The target is a DUF5666 domain-containing protein from Inquilinus, possibly represented here by a single domain. Its site is a surface of β-strands and adjoining loops, where hydrophobic side chains lie among charged ones, and the binder is a nanobody (VHH).

Target sequence: MAQAPVVVAQAPATTVYVPARPMLTEKSGLIDFVLTDGSGRPEGAILRDKTLIRFSPSLAAAMDPDRSRLAPGRPLVVRGTVTGGRKSPALEAVEMGTDIYSMVTLGY

Starting nanobody: QVQLVESGGGLVQAGGSLRLSCVVSGSISSNYYIGWYRQAPGKQRELVAAISSGGGTNYVDSVKGRFTISKDNAKKTVYLQMNSLKPEDTADYFCNLIDIDDLDNDVWGQGTQVTVSS

Computed backbone of the complex, before any changes:
């Protein structure tokens, strides 16, 4: 499976650098709910298959600056690390986008 | 054990209003979402609106500006105020509770029918 380019706000251009995106779990699906904090900022999503996605408000703002993409019924692709127990696992997003070709990240 | 009981459905003329109630009984976590879903005959169940324990709300585009989800923590009740109703809003309406701490144990009510006549 080909990986989409990831936009990083700042990268060292002159360094001989091998690694490597971390080993991340990828999940995709349609959004069932958008999780918001008490002030209305997006902080996560639940996909229709009941996958819990958590992300920082800063990452959400980078991925969805016009507030049109993080909404019920919209597609979401996430790459991140699995946290929590088996009963309620969560995917802590490092990269996310509407498809694999538009992934954004704030860095690793 | 958590149970959800919906009420407030009925027959209403287009342009009218209804308020649905979802009464929650039993113990729930402090970290949850309650959503209203609807299902018209021959169609898949779809989200309409959701509210979190912290008060954040979500709506599908087709109901924004017409429907309002709210909650009353003292009565353990979630409401869906439906205004400017259209015939395409005709469906069975169900409330659903998702416990963020136990995603495999979601709960559904039995539903309440809303019929919007032209």
């Amino acid at each position: 499976m080909a990986q989409a380019p990831v936009v990083v706000a700042q990268a060292p251009a002159t360094t001989v650098y091998v690694p490597a995106r971390p080993m991340l779990t990828e999940k995709s699906g349609l959004i069932d709910f958008v999780l918001t904090d008490g002030s209305g900022r997006p902080e996560g999503a639940i996909l229709r298959d009941k996958t819990l996605i958590r992300f920082s408000p800063s990452l959400a703002a980078a991925m969805d600056p016009d507030r049109s993409r993080l909404a019920p019924g919209r597609p979401l692709v996430v790459r991140g690390t699995v946290t929590g127990g088996r009963k309620s696992p969560a995917l802590e997003a490092v990269e996310m986008g509407t498809d694999i070709y538009s992934m954004v990240t704030l860095g690793y | 054990q958590v149970q959800l009981v919906e009420s407030g459905g009925g027959l209403v003329q287009a342009g009218g209003s209804l308020r649905l109630s979802c009464v929650v009984s039993g113990s729930i976590s402090s970290n949850y979402y309650i959503g209203w879903y609807r299902q018209a005959p021959g169609k898949q169940r779809e989200l309409v609106a959701a509210i979190s324990s912290g008060g954040g709300t979500n709506y599908v585009d087709s109901v924004k500006g017409r429907f309002t989800i709210s909650k009353d923590n003292a009565k353990k009740t979630v409401y869906l105020q439906m205004n400017s109703l259209k015939p395409e809003d005709t469906a069975d309406y169900f409330c659903n509770l998702i416990d963020i701490d136990d995603l495999d144990n979601d709960v559904w009510g039995q539903g309440t029918q809303v019929t919007v006549s032209s």

Residues are numbered sequentially along each chain, not by an antibody scheme. All structures and all changes in binding come from computation, and none has been measured. Each round mutates the template, meaning the best design so far.

In the starting complex, the nanobody's Y33 rests on target L35, its A50 on target F33, and its L47 on target D32, F33 and P72. Binder Y37 and N58 hydrogen-bond to target D32 and the V34 backbone, respectively, while binder D61 pairs with target R74. CDR3 reaches target L52 and S88.

Round 1 tests I34->T in CDR1, and the variant ranks better. Neither isoleucine nor threonine keeps a stable contact with the target, so the interface does not explain the gain. The smaller, more polar side chain may act indirectly, through the shape of the loop that carries binder Y33. T34 enters the template.

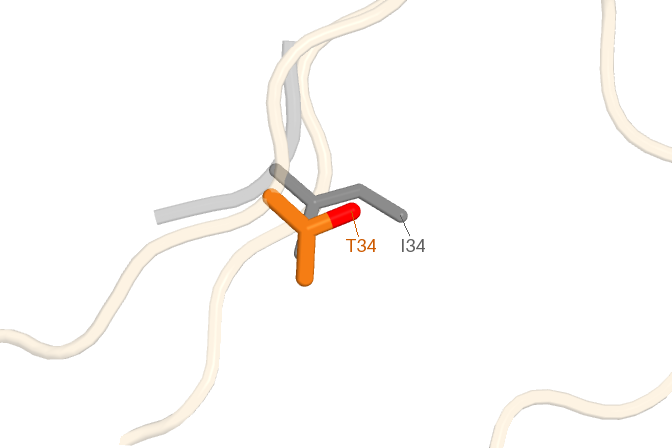
Binder I34->T, with the old side chain in gray and the new in orange; target residues, blue in these close-ups, are too distant to appear here. Dashes in these pictures mark polar contacts in a single prediction; the description keeps to bonds found in a majority of the models.

In round 2, the CDR3 mutation I98->L is expected to reduce affinity. Isoleucine lies against target F33, whereas the leucine variant cannot be placed reliably on the target. Moving the branch point of the side chain may spoil the fit in this template, although no dependable new contacts are available to confirm it. I98 stays.

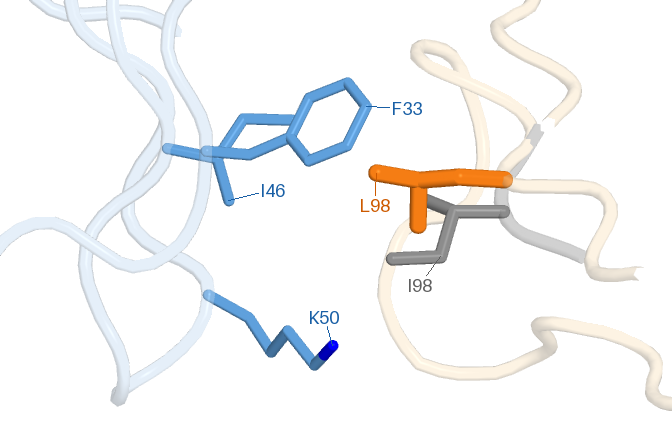
Binder I98->L with target F33, I46 and K50.

Round 3 makes Y33->W in CDR1, which ranks far worse. The template's tyrosine sits against target F33 and L35 and hydrogen-bonds to the backbone of target V34 and T36. With tryptophan, the binding mode is uncertain. The indole is bulkier and has no hydroxyl, so it probably cannot reproduce this pairing of close packing and polar bonds.

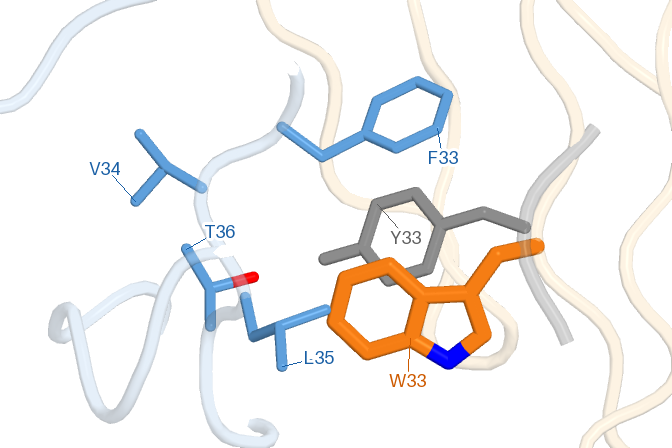
Binder Y33->W, superposed on the earlier design's pose, with target F33, V34, L35 and T36.

With Y59->R in CDR2, round 4 leaves the ranking essentially unchanged. Tyrosine only grazes target P72, and arginine finds no lasting partner. Elsewhere, binder Y37 loses its hydrogen bond to target D32, and binder L47 and N58 stop packing against target P72 and V34, respectively. The contacts do not reveal why these losses are tolerated. The template keeps Y59.

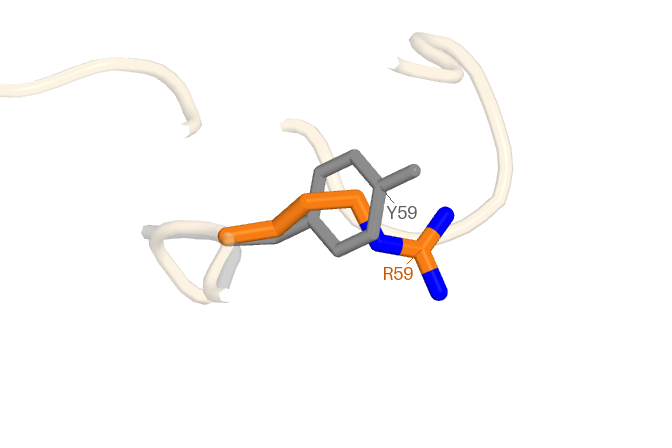
Binder Y59->R, with the old binder superposed on the new pose and no target residue near enough to draw.

The round 5 variant, D102->Q in CDR3, ranks worse. Aspartate lies alongside target K87 and forms a salt bridge with it, while the glutamine variant yields no trustworthy pose. An amide can still hydrogen-bond but carries no charge, which suggests that the lost attraction to this lysine is the cost.

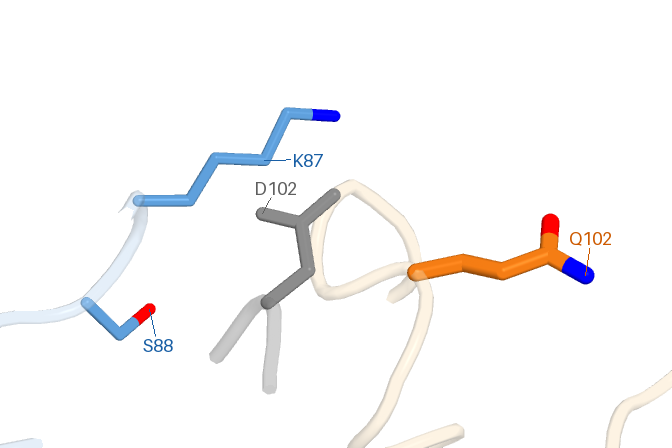
Binder D102->Q, overlaid on the earlier design's pose, with target K87 and S88.

Round 6 introduces A50->L in CDR2 and is expected to reduce affinity sharply. The alanine methyl group meets the ring of target F33 directly, and with leucine the complex is no longer modelled with confidence. Although leucine is chemically suited to an aromatic neighbour, there is probably too little room for it.

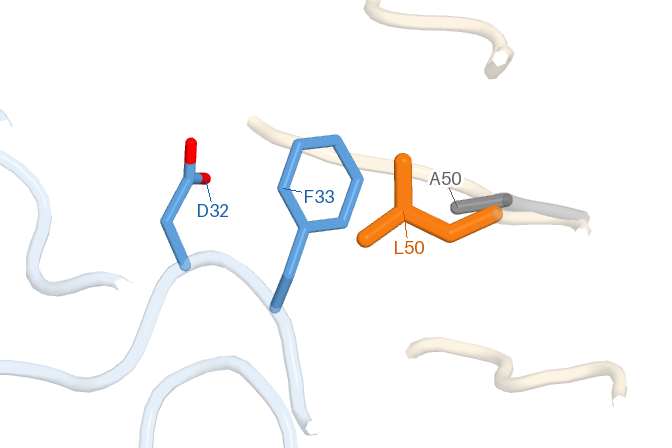
Binder A50->L, placed on the earlier design's pose, beside target D32 and F33.

In round 7, D106->L in CDR3 ranks worse. The aspartate forms a salt bridge with target K50, and the position of the leucine variant is unresolved. Leucine would offer the lysine's charged tip no partner, a likely reason for the decline. The template still differs from the start only by T34.

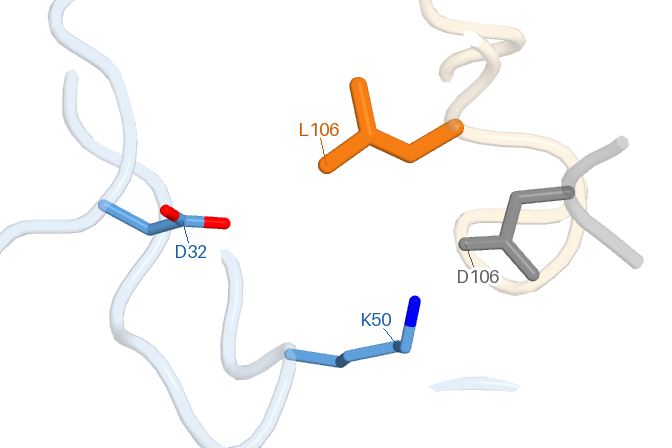
Binder D106->L with target D32 and K50.

Round 8 brings N58->Q to CDR2, a mutation expected to enhance affinity greatly. Asparagine hydrogen-bonds to the backbone of target V34 and touches target V34 and P72. Glutamine preserves all of this and also reaches target F33. That ring gains a contact with binder I100 while losing contact with binder L47. The extra methylene plausibly adds packing without taking the amide away from its backbone partner, and Q58 is carried forward.

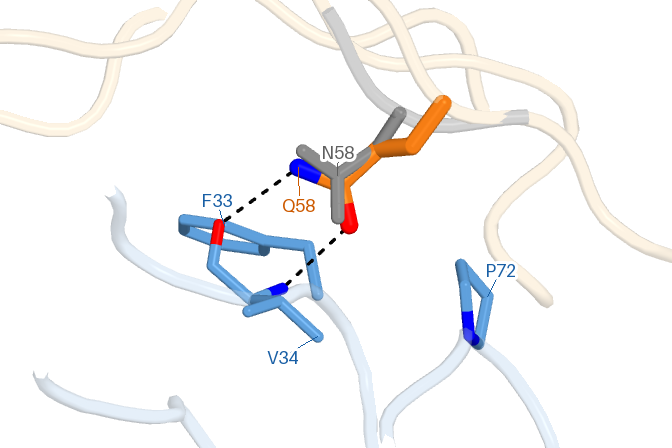
Binder N58->Q with target F33, V34 and P72.

For I100->M in CDR3, round 9 returns a far worse ranking. Isoleucine covers target F33 and L35, and its backbone hydrogen-bonds to target S88. Methionine retains only the L35 contact. In addition, binder D101 loses its backbone bond to target S88, and binder L103 leaves target I46. A flexible, unbranched chain appears less able to hold this stretch of CDR3 in place.

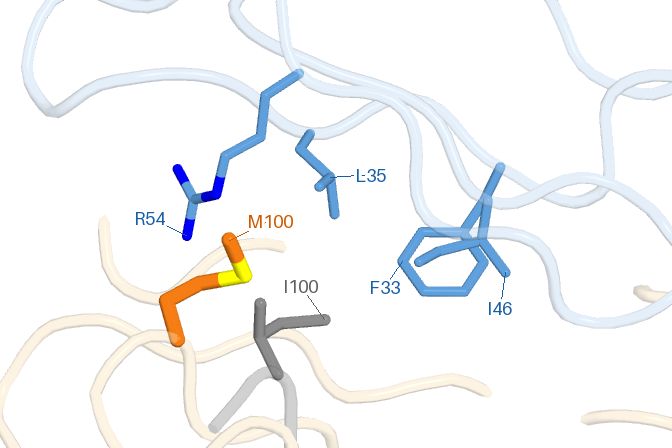
Binder I100->M with target F33, L35, I46 and R54.

Round 10 tests D102->R, and a large reduction in affinity is expected. In the current template, the aspartate's backbone bonds to target S88, whereas arginine makes no persistent contact and the nanobody shifts. Binder Y33 and I100 now meet target E43, and binder L47 returns to target F33. Meanwhile binder Y33 leaves that ring and binder Y37 disengages from target D32. Repulsion from target K87 would fit both this result and the decline with neutral glutamine.

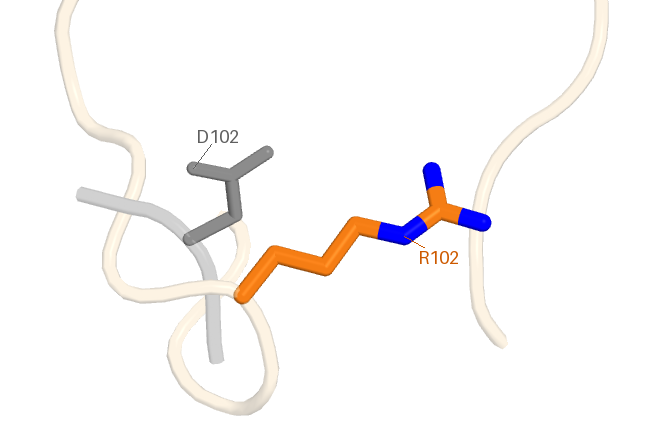
Binder D102->R, with the old binder overlaid on the new pose and no target residue within drawing range.

Y33->A, the mutation in round 11, ranks far worse. Alanine still touches target F33, but it lacks the tyrosine's packing against target L35 and its hydrogen bond to the target T36 backbone. Taken with the tryptophan result, this suggests that the position needs enough length to reach along the strand, without excess bulk.

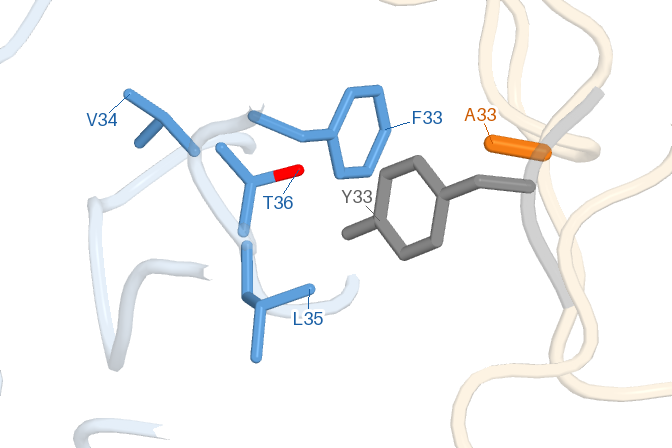
Binder Y33->A with target F33, V34, L35 and T36.

In round 12, Y59->V is expected to reduce affinity. The tyrosine's glancing contact with target P72 disappears, binder Q58 also comes away from that proline, and the salt bridge between binder D61 and target R74 breaks. Arginine was tolerated in an earlier template without touching the target, so the cost is probably indirect. The β-branched valine may distort the segment that presents these neighbours.

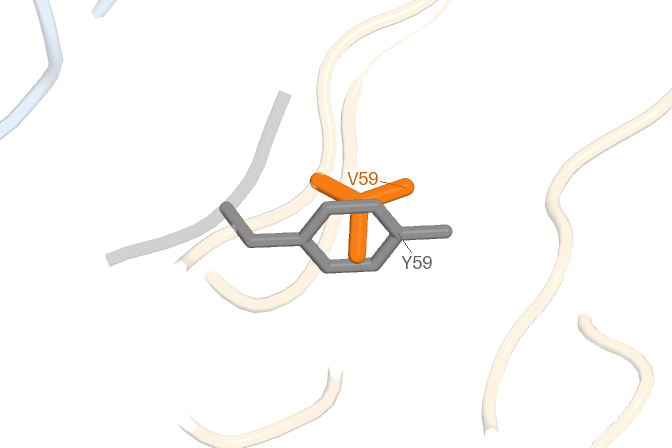
Binder Y59->V, with no target residue close enough to be shown.

Round 13 makes I100->R, and the design ranks far worse. No reliable arrangement emerges to replace the isoleucine's packing against target F33 and L35 or its backbone bond to target S88. A long, charged side chain is presumably ill suited to this hydrophobic patch, and nearby target R54 may repel it.

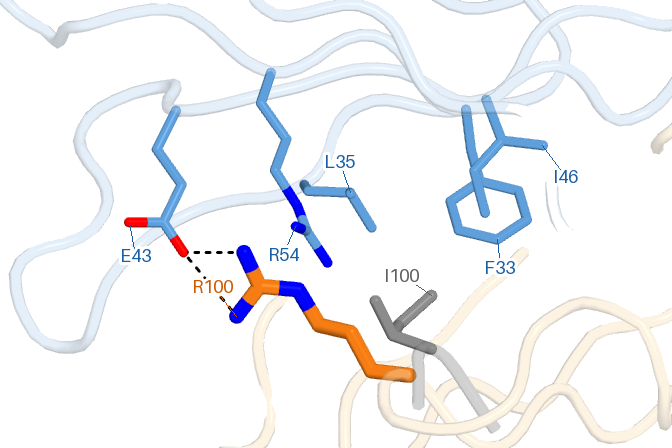
Binder I100->R with target F33, L35, E43, I46 and R54.

Round 14 applies I98->L to the template that now carries Q58, and it ranks better. Where isoleucine touched target F33, leucine lies against target I46. Binder I100 likewise trades target F33 for I46, binder A50 picks up target F33, and framework Q44 gains a hydrogen bond to target R48. Binder D101 loses its backbone bond to target S88, and binder L103 leaves target I46.

The same mutation ranked worse in round 2, and the two templates differ only at binder position 58. One interpretation is that Q58, by covering target F33, frees CDR3 to repack toward target I46. L98 joins the template.

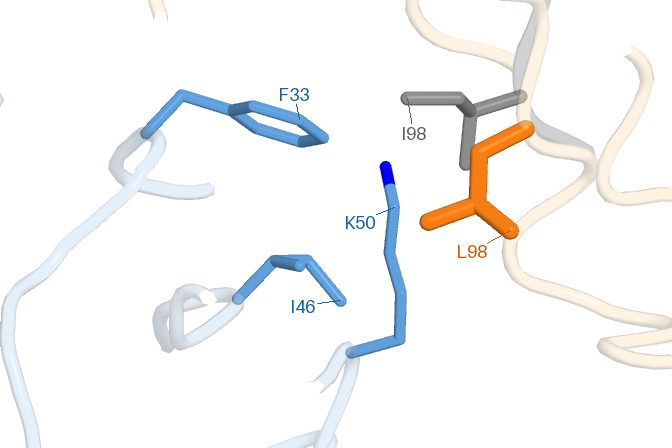
Binder I98->L in the Q58 template, with target F33, I46 and K50.

Reduced affinity is expected from Y33->E in round 15. Glutamate keeps the packing against target F33 and L35 but not the hydrogen bond to the target T36 backbone. Binder L98 and I100 move onto target F33 as binder A50 leaves it, while binder I100 loses target L35 and binder Q44 loses target R48. Glutamate's methylenes seem to stand in for part of the ring, but its carboxylate does not replace the hydroxyl.

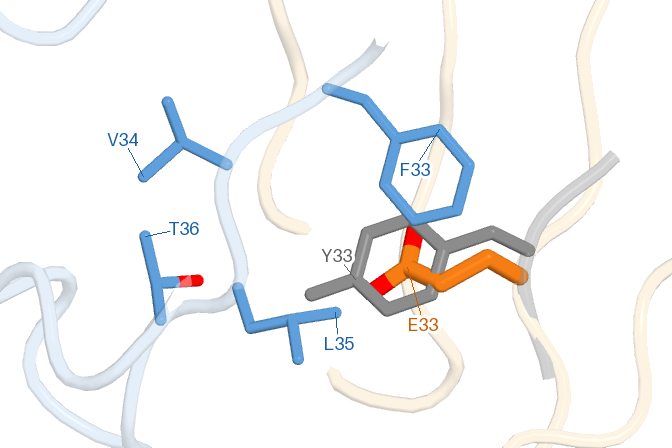
Binder Y33->E with target F33, V34, L35 and T36.

In round 16, I100->V ranks worse. Valine preserves the isoleucine's contact with target L35 and its backbone bond to target S88, but no longer reaches target I46. Both side chains are β-branched, so the loss probably reflects valine being one carbon shorter. I100 stays.

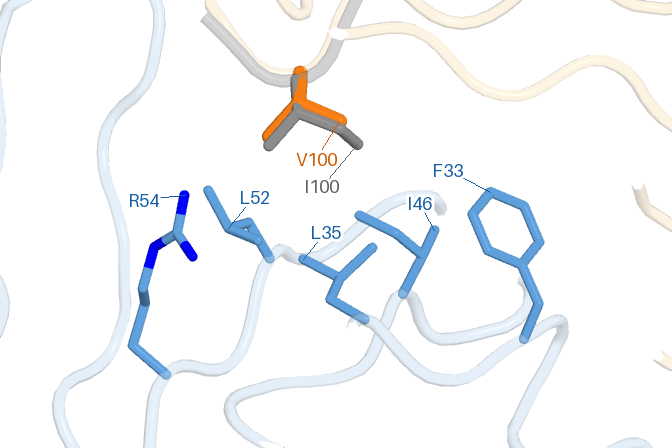
Binder I100->V with target F33, L35, I46, L52 and R54.

The best design overall is the round 14 variant, which combines I34->T, N58->Q and I98->L. It ranks far better than the starting nanobody, and its interface is predicted with confidence.

Final nanobody: QVQLVESGGGLVQAGGSLRLSCVVSGSISSNYYTGWYRQAPGKQRELVAAISSGGGTQYVDSVKGRFTISKDNAKKTVYLQMNSLKPEDTADYFCNLLDIDDLDNDVWGQGTQVTVSS

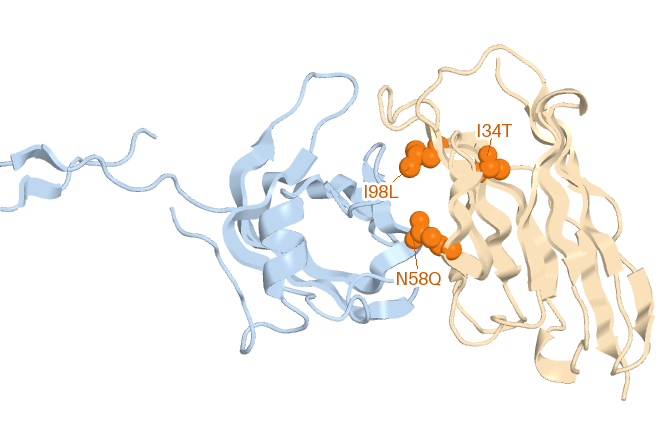
The whole final complex, with the target in pale blue, the binder in pale orange and the side chains that differ from the start as orange spheres.

The predictions favor a binder that fits closely over target F33, L35 and I46 while hydrogen-bonding to the neighbouring backbone. Binder Y33 and Q58 each do both jobs, with tyrosine preferred to tryptophan, alanine and glutamate, and glutamine strongly preferred to asparagine. Binder position 50 favors the small alanine, and position 100 favors the branching and reach of isoleucine. Leucine is preferred at binder position 98 only once Q58 is present, and threonine at position 34 helps without a stable target contact.

Around this core, the models favor complementary polar groups. Binder D106 and D61 pair with target K50 and R74, binder D102 lies beside target K87, and the CDR3 backbone bonds to the target's K87–S88 loop. Binder Y37, Q44 and N96 add hydrogen bonds, although they, like D61, were not varied. The changes to avoid, on these predictions, are extra bulk at binder positions 33 and 50, loss of tyrosine at 33, valine at 59, a shorter, unbranched or positively charged side chain at 100, and removal of the negative charge at 102 or 106.